User: The site on this target, a putative invertase inhibitor from Telopea speciosissima, is largely helical and mixes greasy side chains with polar and charged ones. How can a binder bury the former without stranding the latter away from water?

Target: MELIIENATKIGSRIKELWTDKKYGRDAKHVLQVCDEVYSNAVVDTIQAIDEFKSKDYFVASTLVDSVQTDATTCEDEFEEAGLKSPLTIEDNYFYQLTSIAITITEIVL

Starting minibinder, 74 residues: QELAEILLEAFENIESPEELIKLRQALMKFLRNKNPELYERFKKRFGKGPGASDDDDEDVFVITPEMLKELLNS

This is the structural model for those sequences.
């Protein structure tokens, strides 16, 4: 679970680097702002999911990680909707796999 | 259960992308044997990564070593 937080934080830092890159126009920067918001929310939700795992509330923890995964796909969806090439496709894919592992584990214990 | 704690500890102790791939493969093999219906749901949900092959019956999403190197070098 902490690995998910570490990766969401690293993606947030990369978004901030891309934000300052002058090759990205206003449309790309708006999508990057959405991406930053969803990964910030993902960190918060993952912290809560860890707490729920510790309390053995596995159903609630699974729901939170599922929500975290949905937040991660929003970034790629926003780039696609804007008709822009995503600079975060590899990072978003890796984060998706991390959350999928966490979801699989929570479903095994239910 | 004790299996769940072992799996969570392994997940939290992942130090490299290669370990992540191995853990995911092991989890999907376990799930295919234990709960085939849930396995099919997660296979669909994961989708197939760039390294996936239709000839592989494992049906496990795999990050390629090249994708992992790009992530680490970016």
């Amino acid at each position: 679970m902490e690995l998910i937080i570490e990766n969401a934080t690293k993606i947030g830092s990369r978004i901030k680097e891309l934000w300052t890159d002058k090759k990205y126009g206003r449309d790309a920067k708006h999508v990057l702002q959405v991406c930053d918001e969803v990964y910030s929310n993902a960190v918060v939700d993952t912290i809560q999911a860890i707490d729920e795992f510790k309390s053995k509330d596995y159903f609630v923890a699974s729901t939170l990680v599922d929500s975290v995964q949905t937040d991660a796909t929003t970034c790629e969806d926003e780039f696609e909707e804007a008709g822009l090439k995503s600079p975060l496709t590899i990072e978003d894919n890796y984060f998706y796999q991390l959350t999928s592992i966490a979801i699989t584990i929570t479903e095994i214990v239910l | 259960q004790e299996l769940a704690e072992i799996l969570l500890e392994a997940f939290e102790n992942i130090e490299s992308p290669e370990e992540l791939i191995k853990l995911r493969q092991a989890l999907m093999k376990f799930l295919r044997n234990k709960n085939p219906e849930l396995y099919e749901r997660f296979k669909k949900r994961f989708g197939k990564g760039p390294g996936a092959s239709d000839d592989d019956d494992e049906d496990v999403f795999v990050i390629t070593p090249e994708m992992l190197k790009e992530l680490l070098n970016s």

Advisor: Comparing each mutant with the running best, initially your starting design, offers clues. All structures and outcomes here are computed, not measured.

User: The start has no reliable pose, so its contacts are unknown. What is the predicted effect of the binder edits E12Q/L71V?

Advisor: Neutral. Removing a charge in helix 1 and shortening a side chain in helix 4 leaves the pose unresolved. The start stays.

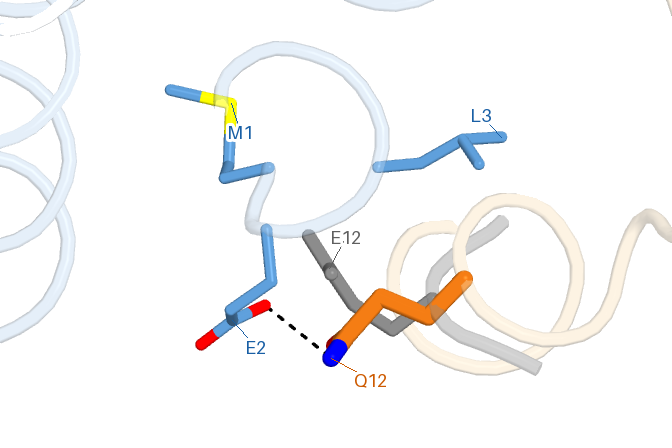
E12Q near target M1, E2 and L3, with the old side chain gray, the new one orange and target residues blue. Only one of the repeated predictions is pictured each time, with dashes for its possible hydrogen bonds; the text counts only contacts that most of the models share.

User: Should L20Q/R32K, both in helix 2, be avoided?

Advisor: Yes, predicted binding drops. Glutamine sacrifices hydrophobic surface, but without a trustworthy pose, contacts cannot explain the result.

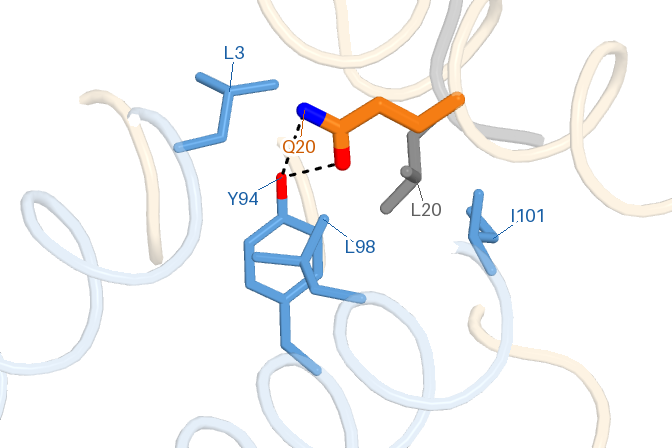
L20Q near target L3, Y94, L98 and I101.

User: What would you expect from E12P/I14E, in helix 1 and the following loop?

Advisor: Expect weaker binding, likely. The pose remains uncertain, though proline may disrupt the helix.

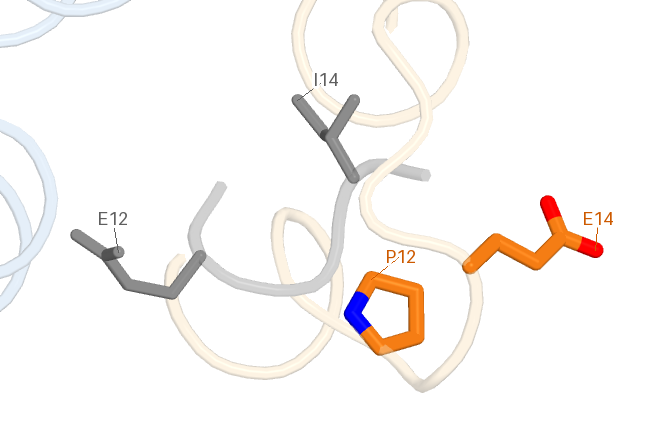
E12P/I14E, with the old binder laid onto the new pose.

User: Briefly, what is the expected effect of Q1S/L8M, at the N-terminus and in helix 1?

Advisor: It is expected to enhance binding, and becomes the running best. A credible pose appears: binder S1 meets target Y58 and V109, with a backbone hydrogen bond to Y58, while M8 nestles against target M1, F53 and I105. Flexible methionine plausibly suits this greasy patch, but either edit could be responsible.

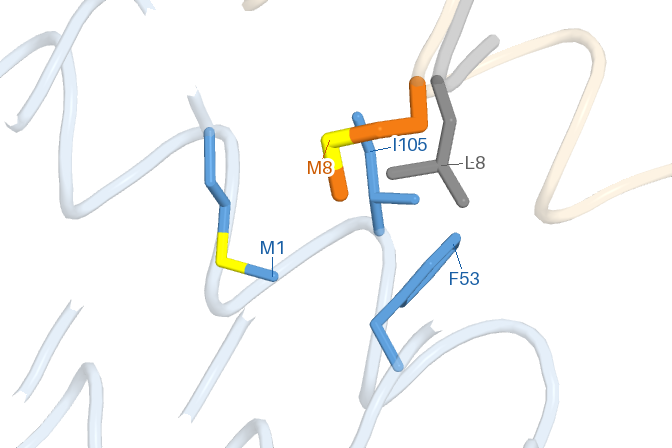
L8M near target M1, F53 and I105.

User: Binder L7 rests on target I105, and I14 grazes target L3. How does L7F/I14L affect predicted binding?

Advisor: Neutral, so neither edit is kept. F7 adds target I108 and L14 sits closer against target L3, but losses elsewhere, including binder E5's salt bridge to target K56, may offset that.

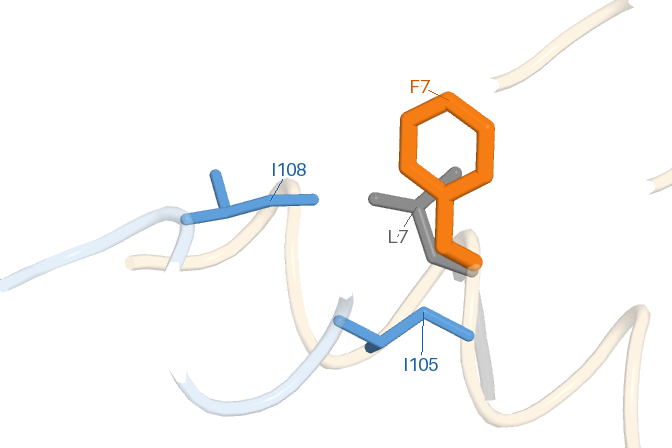
L7F near target I105 and I108.

User: Binder L20 touches target Y94, L98 and I101. R45, in helix 3, forms a salt bridge with target D66 and hydrogen bonds with Q69 and Y96. Should L20Q/R45E be avoided?

Advisor: Yes, modelled binding drops. Q20 hydrogen-bonds to target Y94 but loses L98 and I101. E45 keeps only the backbone bond to target Y96 and puts a negative charge beside D66. Lost packing and repulsion probably both matter.

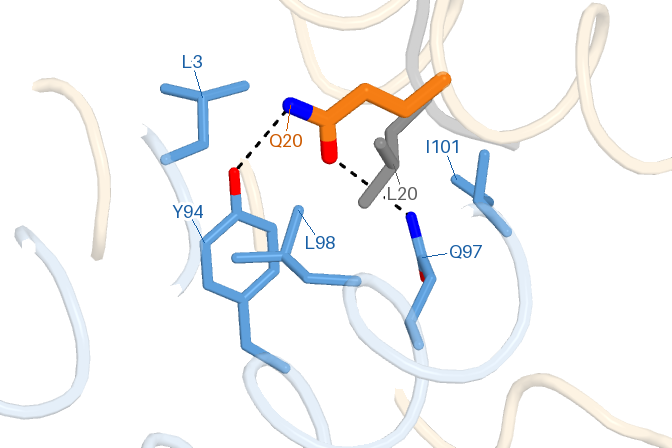
L20Q near target Y94, Q97, L98 and I101.

User: Binder S1 contacts target Y58 and V109, while E12 hydrogen-bonds to the backbone of target M1, E2 and L3. What would you expect from S1W/E12M?

Advisor: Expect much weaker binding, with no dependable pose. Methionine cannot replace the carboxylate's hydrogen bonds, and tryptophan may crowd the binder's tip.

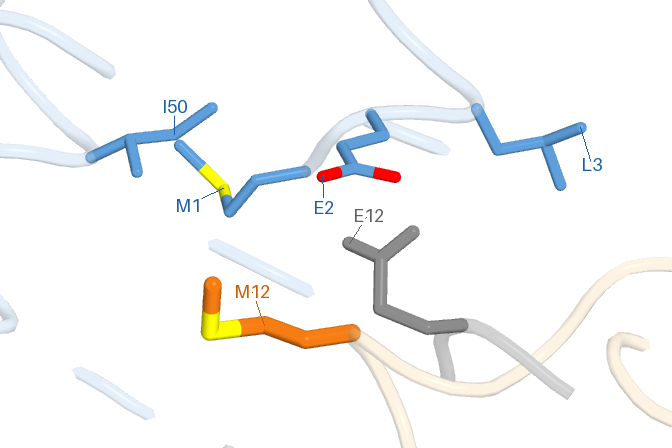
E12M near target M1, E2, L3 and I50.

User: E12K/G49A changes that same glutamate and a loop glycine with no steady partner. What is the expected effect?

Advisor: It is expected to diminish binding. K12 only brushes target E2, and A49 skims target N93 and Y96. Lysine cannot accept hydrogen bonds from backbone amides, which likely loosens the hold on the target's N-terminus.

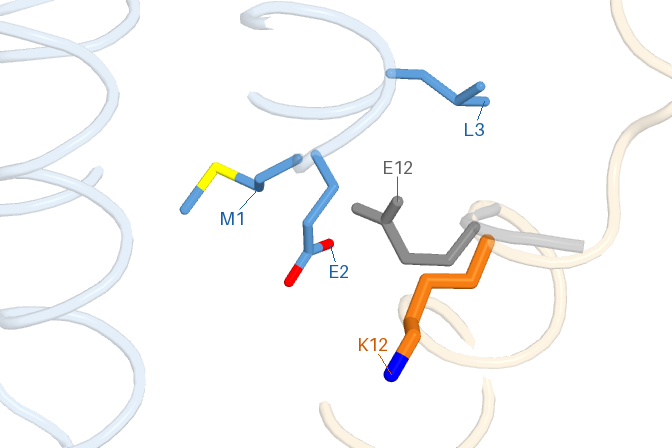
E12K near target M1, E2 and L3.

User: In helix 2, binder L23 grazes target I101 and F30 leans on target I108. What is the predicted effect of L23R/F30Y?

Advisor: Strongly negative. The pose becomes unreliable, perhaps because a charge and a hydroxyl are costly to bury against isoleucines.

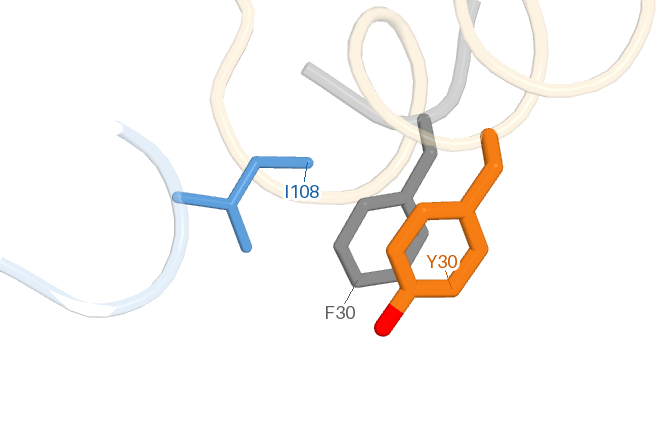
F30Y near target I108.

User: L23F/T64M replaces that same leucine and a loop threonine with no lasting target contact. Should it be avoided?

Advisor: No, it greatly boosts predicted binding and becomes the running best. F23 covers target I101 and I105, and binder L27 gains contact with target I101. M64 finds no steady partner, so the ring's reach is the likelier explanation, though the edits are not separated.

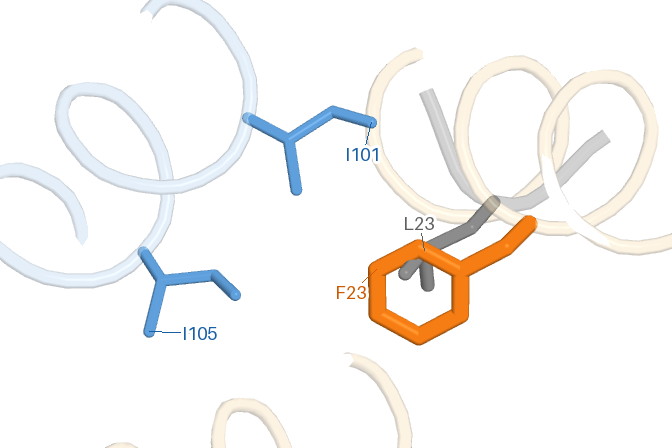
L23F near target I101 and I105.

User: Binder A4, in helix 1, touches target F53, Y58 and V109. F46, in helix 3, lies against target Q69, Y96, S100 and I103. What would you expect from A4V/F46L?

Advisor: Expect stronger binding, probably; both edits carry forward. V4 keeps alanine's partners and adds target I105 and I108, while L46 merely skims target Y96 and S100. Binder M8 and F11 gain contacts as L27 loses them, so tighter seating of helix 1 may outweigh the losses.

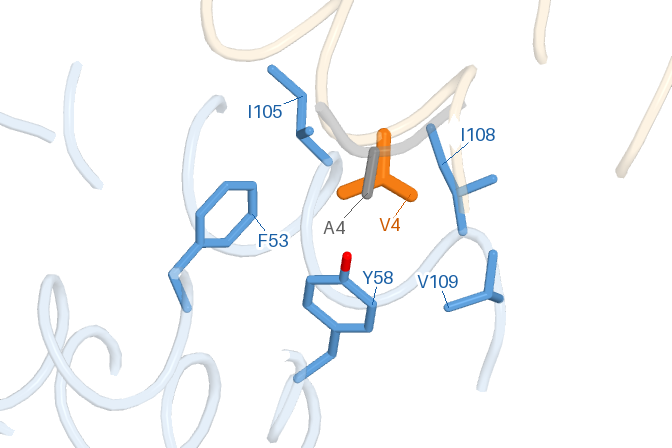
A4V near target F53, Y58, I105, I108 and V109.

User: Binder M8 now touches target M1, F53, A102 and I105. R24, in helix 2, touches target I101 and hydrogen-bonds to Q97. What is the expected effect of M8F/R24Q?

Advisor: It is expected to diminish binding. F8 keeps the same partners, while Q24 keeps target I101 but loses Q97. That lost bond may matter, or the rigid ring may shift helix 1, where binder E12 now approaches the like-charged target E2.

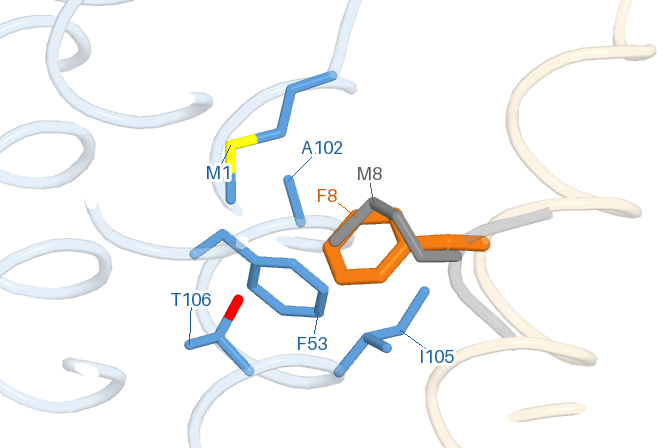
M8F near target M1, F53, A102 and I105.

User: Binder loop residues E15 and D57 have no stable target contacts. What is the predicted effect of E15G/D57V?

Advisor: Positive, making this mutant the running best. Neither new residue engages the target steadily, so contacts do not explain the gain.

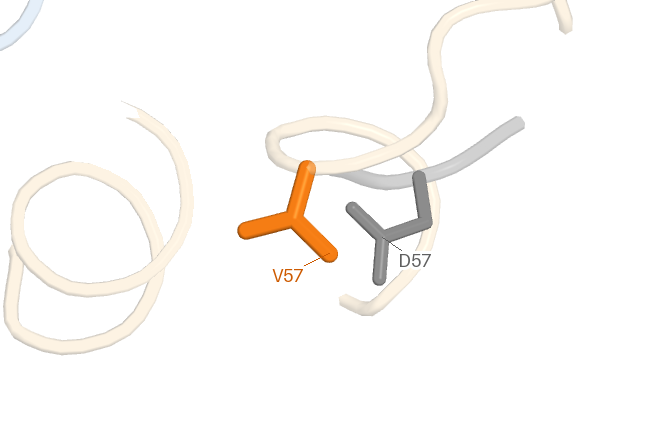
D57V, with the old binder laid onto the new pose.

User: Binder E5, in helix 1, pairs with target K56, and K48, in helix 3, brushes target Y96. Should E5M/K48G be avoided?

Advisor: Not necessarily; it is predicted to be neutral, and the running best stands. M5 trades the salt bridge for contact with target F53, perhaps an even exchange, and G48 still brushes target Y96.

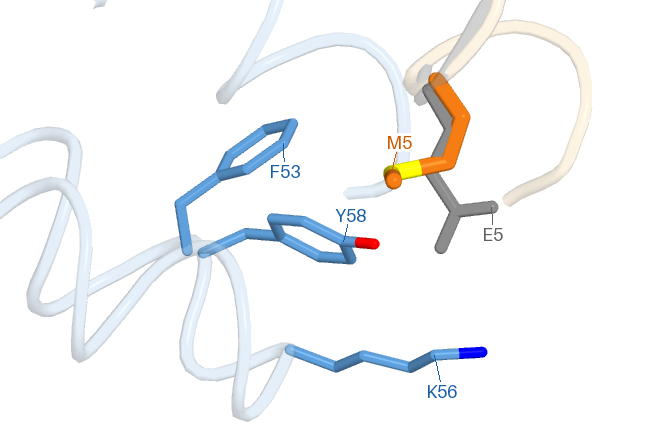
E5M near target F53, K56 and Y58.

User: Binder F23 covers target I101 and I105, while L38, in helix 3, meets target T104, E107 and I108. What would you expect from F23I/L38I?

Advisor: Expect weaker binding, likely. I23 hardly reaches target I101, and I38 retains only target E107. Isoleucine branches near the backbone and seems to lack the reach needed here.

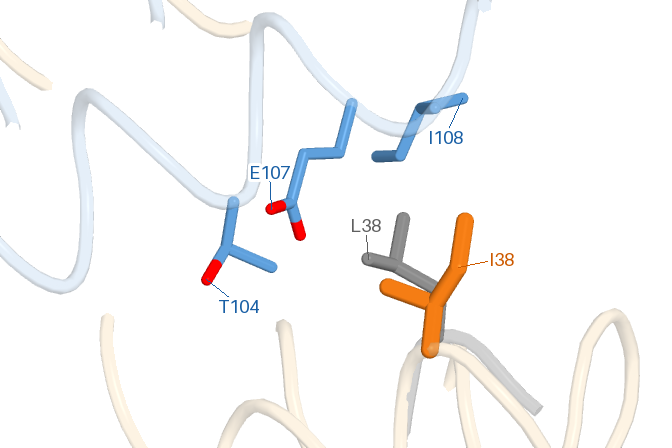
L38I near target T104, E107 and I108.

User: Binder L3, in helix 1, grazes target I108, and L20 contacts target Y94, Q97, L98 and I101. What is the expected effect of L3K/L20F?

Advisor: It is expected to diminish binding. K3 has no steady partner. F20 keeps leucine's neighbours, but binder F11 loses target I4 and A102, and binder S16 loses its backbone bond to target Y94. The larger ring may nudge nearby residues away.

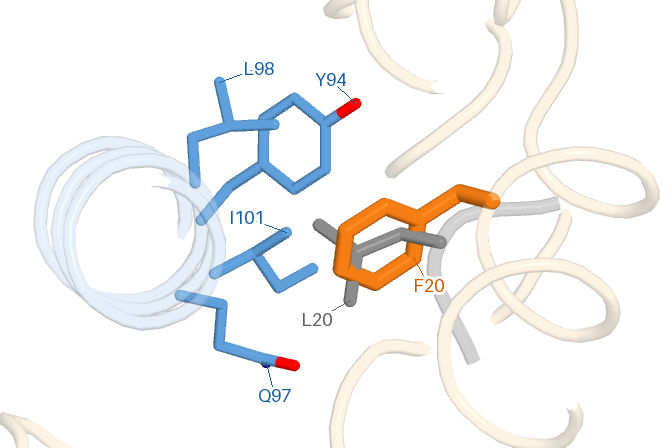
L20F near target Y94, Q97, L98 and I101.

User: E5R/F23W replaces the partner of target K56 and the ring over target I101 and I105. Its predicted effect?

Advisor: Negative. R5 loses the salt bridge and only grazes target F53. W23 keeps both isoleucines, but binder L20 loses target I101. Tryptophan may be too bulky, or arginine unwelcome near lysine.

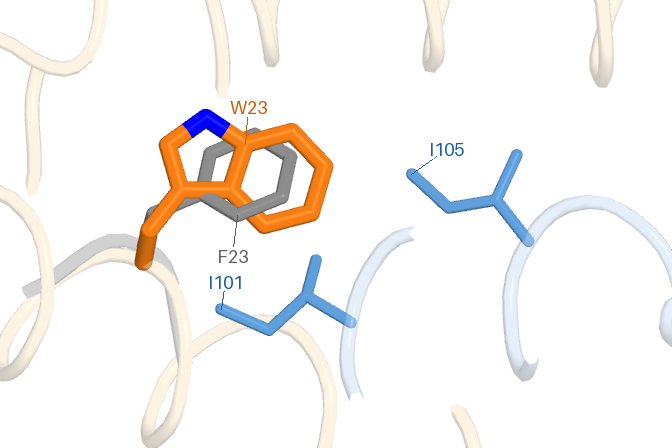
F23W near target I101 and I105.

User: With binder F23 on those isoleucines and K48 brushing target Y96, should F23P/K48N be avoided?

Advisor: Yes, predicted binding drops sharply. P23 has no steady contact, while N48 still brushes target Y96. Proline removes the aromatic surface and probably distorts helix 2.

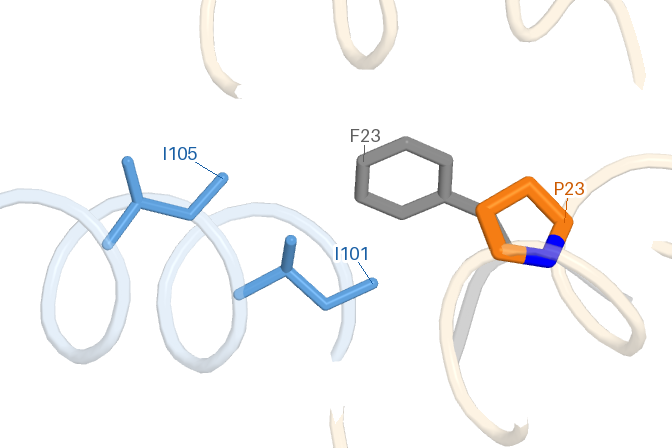
F23P near target I101 and I105.

User: In the binder's loops, I14 now rests on target L3 and G49 skims target Y96. What would you expect from I14M/G49A?

Advisor: Expect weaker binding, likely. A49 sits more firmly on target Y96, but M14 scarcely reaches target L3, and binder F11 and S16 lose contacts. Both mutants containing G49A fare worse, so glycine's flexibility may matter, though neither isolates it.

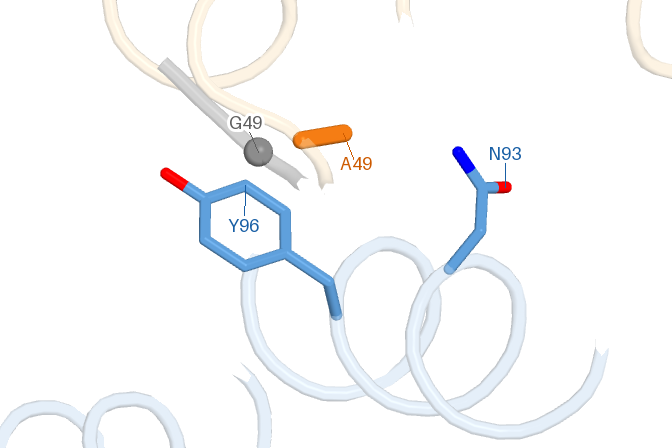
G49A near target N93 and Y96.

User: Which design is best overall?

Advisor: The one carrying Q1S/A4V/L8M/E15G/L23F/F46L/D57V/T64M. It has a confidently modelled interface and is predicted to bind far better than the start.

Its sequence: SELVEILMEAFENIGSPEELIKFRQALMKFLRNKNPELYERFKKRLGKGPGASDDDVEDVFVIMPEMLKELLNS

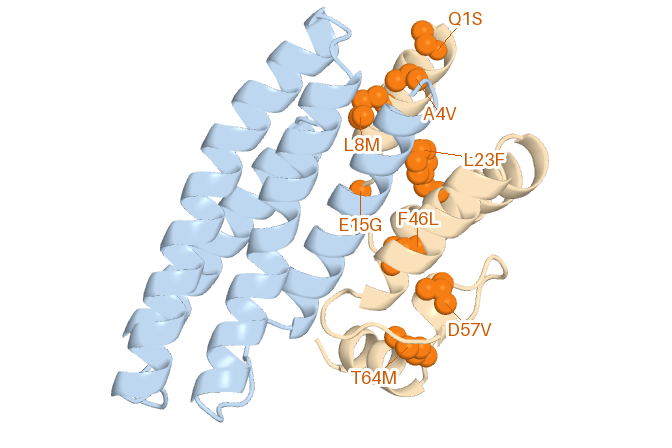
The final complex, with the target pale blue, the binder pale orange and side chains that differ from the start as orange spheres.

User: What does this target want from a binder?

Advisor: The predictions favor well-fitted hydrophobic side chains over target F53, Y58, L98, I101, I105 and I108. On the binder, that means compact V4, flexible M8, aromatic F11 and F23, and leucines at 20 and 38, with F42 covering target S100, I101 and T104.

Around that core, they favor matched polar groups: binder E12 bonding to the target's N-terminal backbone, R24 to target Q97, and R45 to target D66 and Q69. The salt bridge from binder E5 appears replaceable.

Because edits come in pairs, single-position lessons remain inferences. Still, the predictions argue against prolines in the binder's helices, losing the glutamate at 12, an acid at 45, polar or bulkier residues at 20, and charged, shorter or oversized replacements for phenylalanine at 23.